An isoleucine in a surface loop, with threonines close by and acidic residues beyond them, is the landmark of this site on metalloproteinase inhibitor 2 from Austrofundulus limnaeus. A 71-residue minibinder is modelled against it, making contact through two helices. Every structure and every effect on binding described here comes from computation, not experiment.

Target sequence: MTRVMMSSCFITLAILFVWRVQEVAEACTCSSPPDPHQALCRSDVVIRAKVTERLEVDHGASKDVKYNIIVIKKFKGPSRDIDAIYTPLFSSLCGVTLITGEQYLIAGWLKPDGTVNVITCNLVQPWEDLSAKLLKMVEDYKHYCS

Starting binder: NFYYLNLSESMKDLAEAIIKYLKRKLKGKSEEEIVKKAVEKFKENGYNKEQIKYFLEKYGLDKKYIDKFLQ

That isoleucine is the target's I99. Each variant changes the current lead, initially the starting binder, and its changes are carried forward only if predicted binding improves.

## E44N and N45R

On the binder's second helix, E44 and N45 both rest against target T100, and N45 hydrogen-bonds to its backbone and side chain. With E44N and N45R, predicted binding is greatly diminished. No reliable pose emerges. Arginine may be too long for those hydrogen bonds, though either change could be responsible.

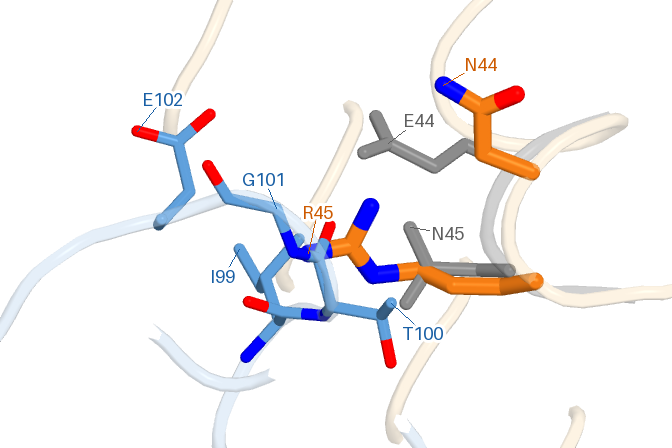
E44N and N45R near target I99, T100 and E102, with old side chains in gray, new ones in orange and target residues in blue. In every panel, a dashed line is a polar contact in that particular model; only those that persist from model to model count as bonds in the text.

## L14F

L14F puts an aromatic ring on the first helix, where leucine packs against target T97 and I99. The binder's predicted grip loosens sharply. It has no dependable placement, perhaps because the rigid ring does not fit the leucine's space.

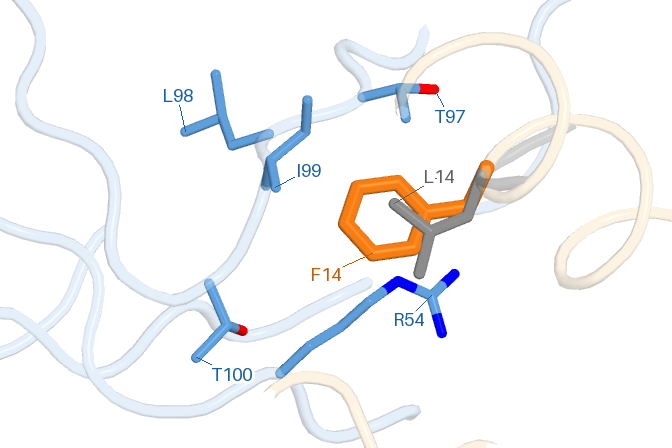
L14F beside target T97, L98 and I99.

## R24W and K25Q

R24W and K25Q replace binder residues that form salt bridges with target D129 and E128, respectively. Modelled binding deteriorates badly versus the current lead. The pose becomes uncertain, plausibly because an acidic patch loses its positive partners, although the two changes cannot be separated.

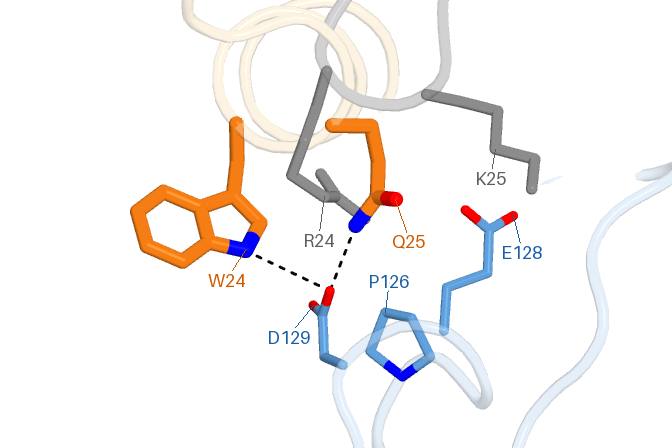
R24W and K25Q near target P126, E128 and D129.

## L14M and A17I

L14M replaces the leucine lying against target T97 and I99, while A17I enlarges an alanine that only grazes them. Predicted binding goes down. I17 packs against both, but M14 keeps only T97, and binder S10 loses its hydrogen bond to target E56. The added bulk at 17 apparently does not make up for those losses.

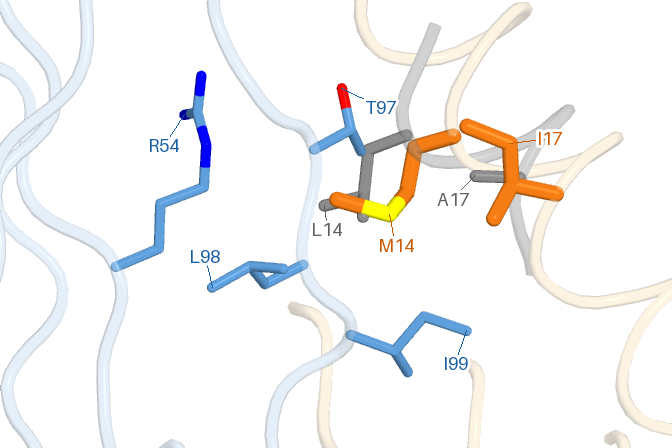
L14M and A17I beside target T97 and I99.

## N45Q

N45Q lengthens by one carbon the amide side chain that hydrogen-bonds to target T100. Computed binding is much diminished. Glutamine keeps the hydrogen bonds, but its packing moves from T100 to I99. Elsewhere, binder K41 stops packing on I99, E44 leaves T100, and S10 loses its bond to target E56. The extra length seems to push neighboring contacts apart.

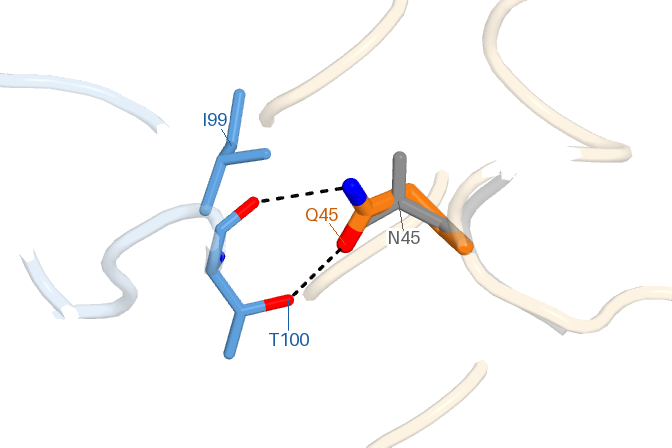
N45Q with target I99 and T100.

## I18M

Binder I18 sits against target I99, and I18M trades its branched side chain for a flexible one. The modelled grip loosens. Methionine still touches I99, so the contacts alone do not explain the drop.

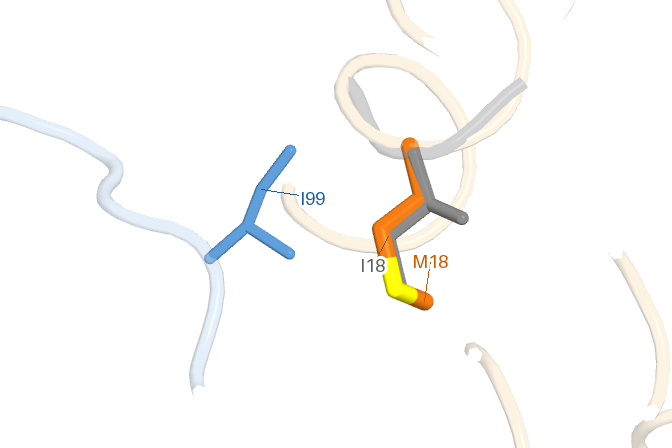
I18M next to target I99.

## N45T

N45T offers target T100 a hydroxyl in place of asparagine's hydrogen-bonding amide. Predicted binding deteriorates steeply versus the current lead. No trustworthy pose results, and the shorter, branched threonine may be unable to reach the same partners.

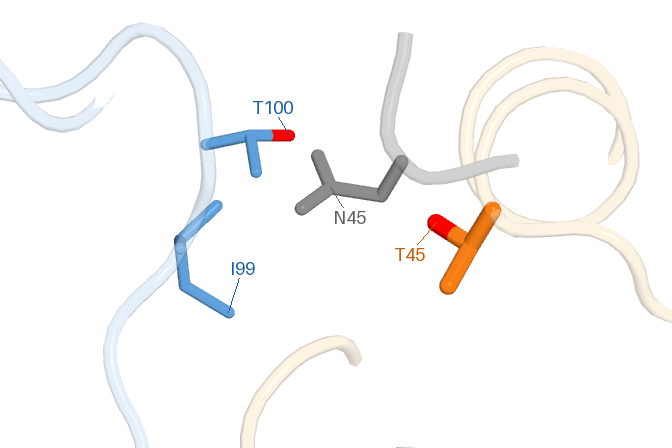
N45T near target I99 and T100.

## K25G

K25G removes the binder side chain that lies along target E128 and forms a salt bridge with it. Expected binding goes far down. The binder finds no clear position. Losing the charge pair is a likely cause, and glycine may also weaken the helix.

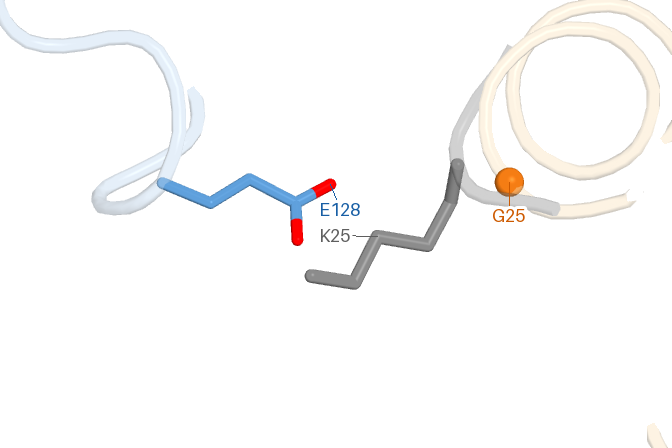
K25G opposite target E128.

## K25L and E44A

K25L replaces the same lysine at target E128, and E44A trims the glutamate touching target T100. Predicted binding is severely diminished, with no reliable pose. Leucine suits helices, so the result hints that charge matters at 25, but E44A may share the blame.

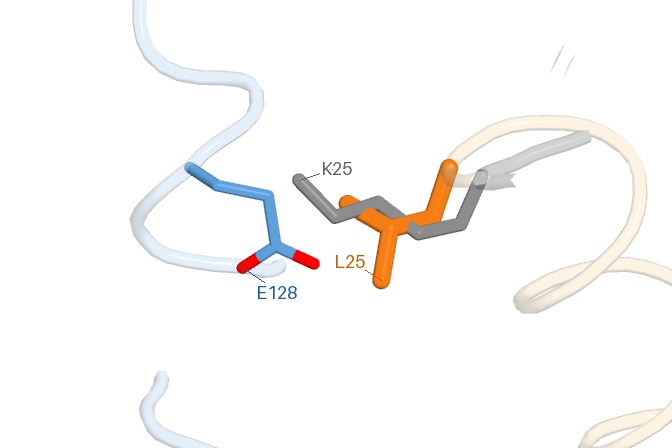
K25L opposite target E128.

## L14W

L14W brings the largest aromatic side chain to the leucine's place against target T97 and I99. The computed grip loosens greatly. As with phenylalanine, the placement is uncertain, suggesting that this spot has little room for rings.

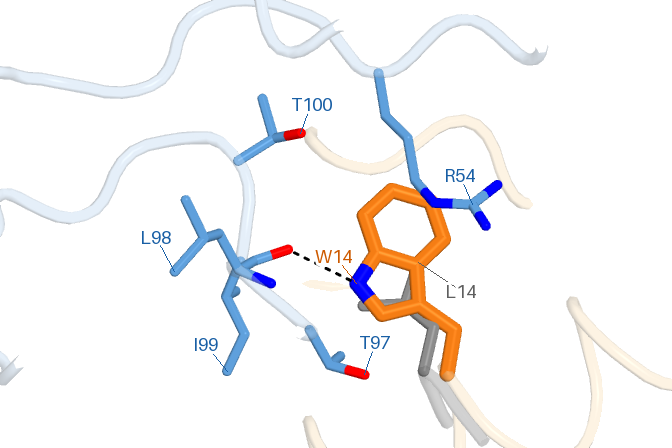
L14W beside target T97, L98 and I99.

## N45S

N45S puts a small serine where asparagine hydrogen-bonds to target T100. Modelled binding deteriorates sharply versus the current lead, and no convincing pose appears. Taken with threonine and glutamine, this suggests that the position needs both an amide and a particular reach.

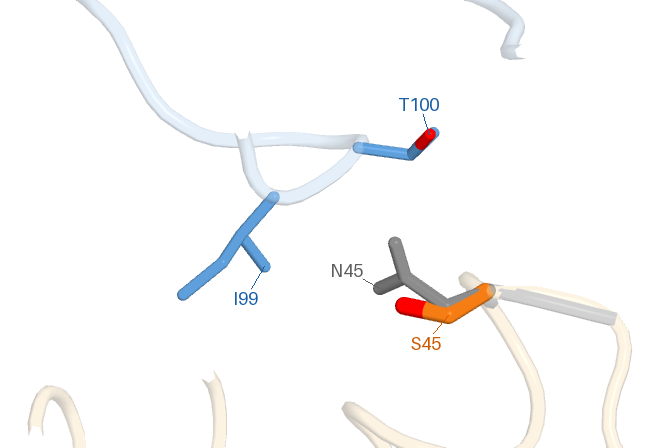
N45S near target I99 and T100.

## K41R

Binder K41 leans on target I99 and forms a salt bridge with E102. K41R keeps the positive charge. Predicted binding goes down a long way. There is no dependable pose to inspect, but arginine's broad, flat tip may not fit where lysine does.

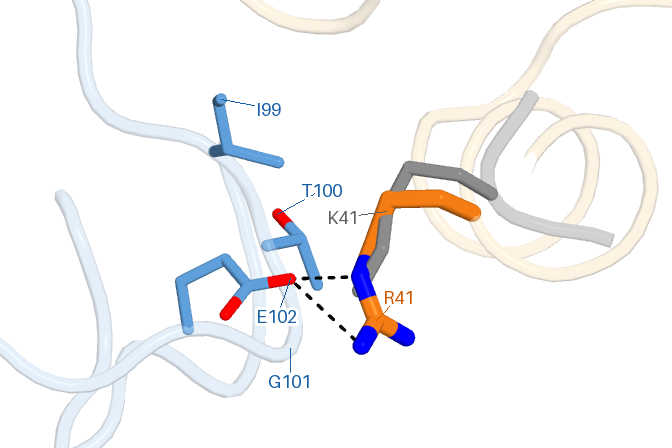
K41R with target I99, T100 and E102.

## I18T

I18T makes the binder residue against target I99 smaller and more polar. Computed binding is heavily diminished. The pose is unresolved, and since threonine keeps isoleucine's branching, the likely loss is hydrophobic surface.

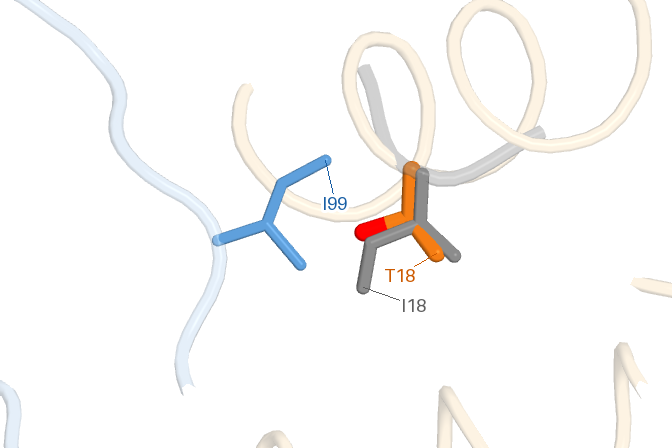
I18T next to target I99.

## D13K and K25R

D13K reverses the charge of a binder residue that only brushes target S91 and T97, while K25R replaces the lysine paired with target E128. The predicted grip tightens, and this variant becomes the current lead. R25 keeps the E128 contacts and adds a salt bridge to target D129, whereas K13 just skims T97. The new bridge is a plausible reason, but either change could contribute.

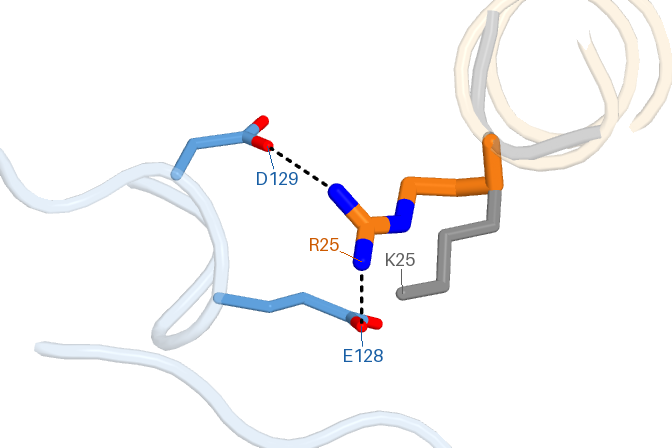
K25R with target E128 and D129.

## K13S

K13S shortens the new lysine, which makes only glancing contact with target T97. Modelled binding deteriorates versus the current lead, so K13 stays. Serine has no stable contact with the target, and the pose shifts. Lysine may help position the binder more than its light touch suggests.

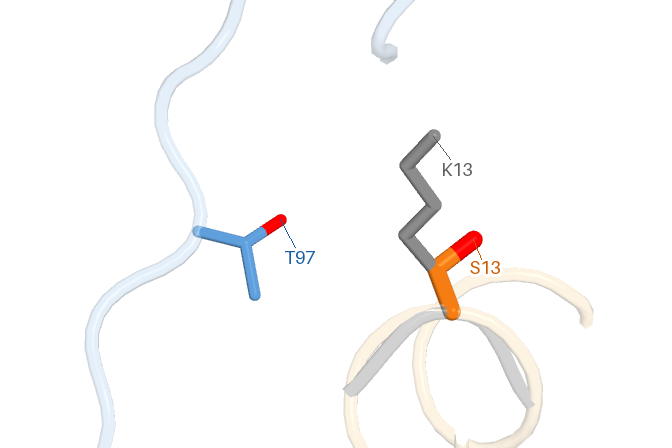
K13S near target T97.

## Y21H and E44Q

Binder Y21 packs against target I99 and E102 and hydrogen-bonds to E102 and E128, while binder E44 rests on T100. With Y21H and E44Q, predicted binding stays about where it was, and neither change is kept. Histidine and glutamine reproduce the old contacts, which probably explains the tie.

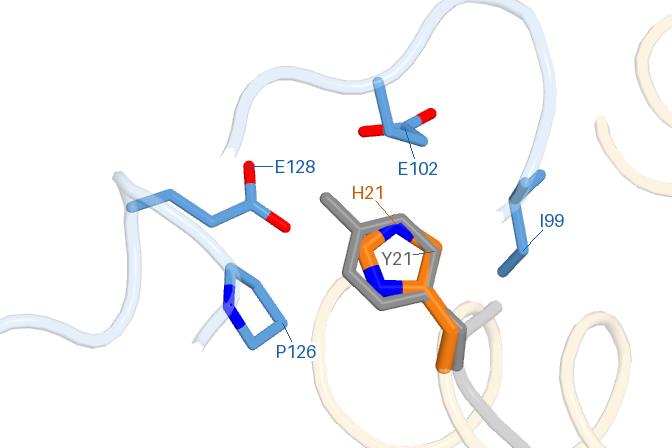
Y21H among target I99, E102, P126 and E128.

## N45Q alongside K13 and R25

N45Q again extends the asparagine bonded to target T100, this time in the binder carrying K13 and R25. Expected binding is greatly diminished. Glutamine keeps the hydrogen bonds, and binder S10 gains one to target R54, but K41 and E44 again lose their packing against target I99 and T100. The repeat supports the idea that extra length disturbs the second helix's fit.

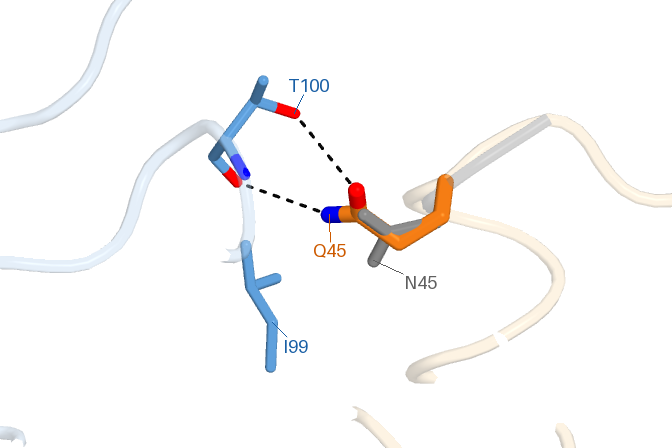
N45Q beside target I99 and T100.

## G46K

G46K adds a side chain to a binder loop, at a position with no lasting target contact. Predicted binding goes up, and K46 joins the current lead. The lysine makes no lasting contact either, so the contacts do not account for the gain. It might restrain the loop or add distant attraction to the acidic site.

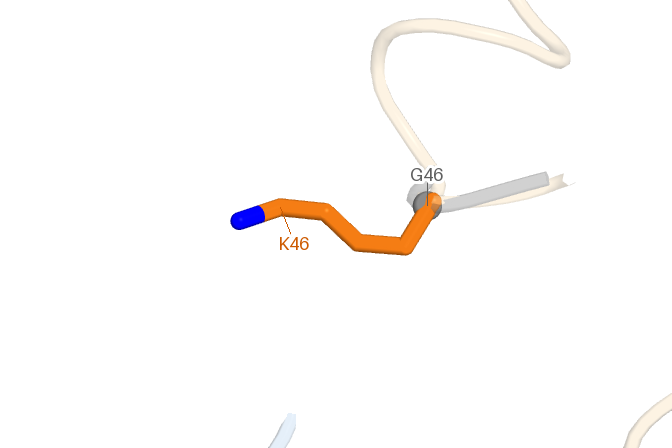
G46K, with no target residue close enough to be drawn.

## Y21R

In the current lead, Y21 lies against target I99, E102 and P126 and hydrogen-bonds to E102 and E128. Y21R exchanges its ring for a long, positive side chain. The modelled grip tightens, and the change is kept. R21 gives up E102 but packs against I99, P126 and E128 and forms salt bridges with E128 and D129. Binder A17 also settles onto I99. Arginine probably suits this spot because its stem covers nonpolar surface while its tip reaches the acids.

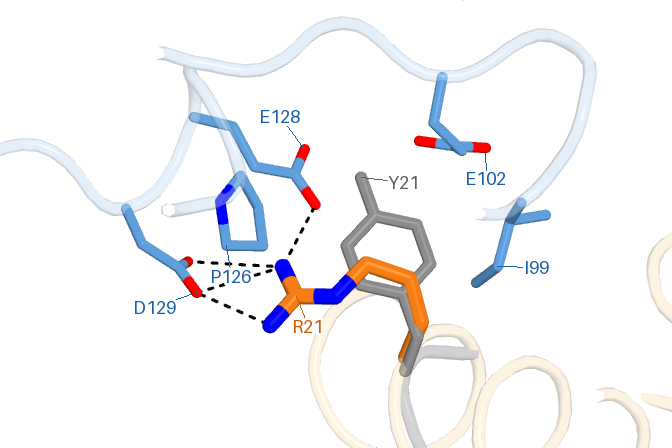
Y21R among target I99, P126, E128 and D129.

## What this target wants

The best design overall carries D13K, Y21R, K25R and G46K. It has a confidently modelled interface and is predicted to bind far better than the starting binder.

Final binder: NFYYLNLSESMKKLAEAIIKRLKRRLKGKSEEEIVKKAVEKFKENKYNKEQIKYFLEKYGLDKKYIDKFLQ

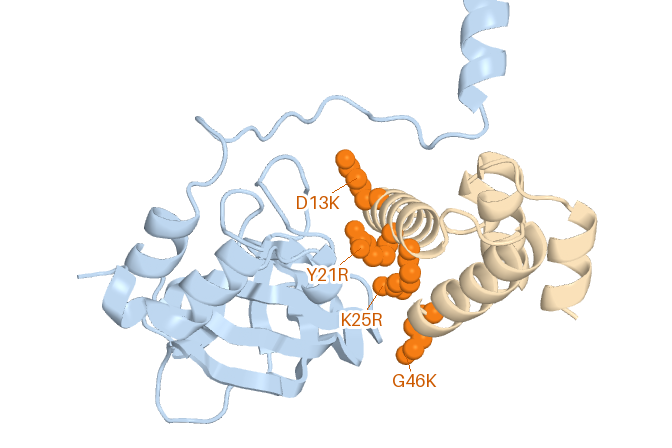
The whole final complex, with the target in pale blue, the binder in pale orange and the side chains changed by D13K, Y21R, K25R and G46K as orange spheres.

Around target I99, the predictions favor branched, aliphatic side chains: leucine at binder position 14 and isoleucine at 18, with A17 alongside. They disfavor rings at 14 and methionine or threonine at 18. At target T100 they favor asparagine at binder position 45 over every alternative tried, even glutamine with the same hydrogen bonds. Nearby, lysine at 41 spans target I99 and E102, and arginine is a poor substitute there.

Facing target E102, E128 and D129, the predictions favor long, positive side chains, supplied in the final binder by R21, R24 and R25. Every variant that removes charge from this group fares much worse in the model. Lysine is also preferred at the peripheral positions 13 and 46, for less clear reasons. Overall, the predictions favor keeping the close fit on I99 and T100 intact and placing positive charge opposite the acids beside it.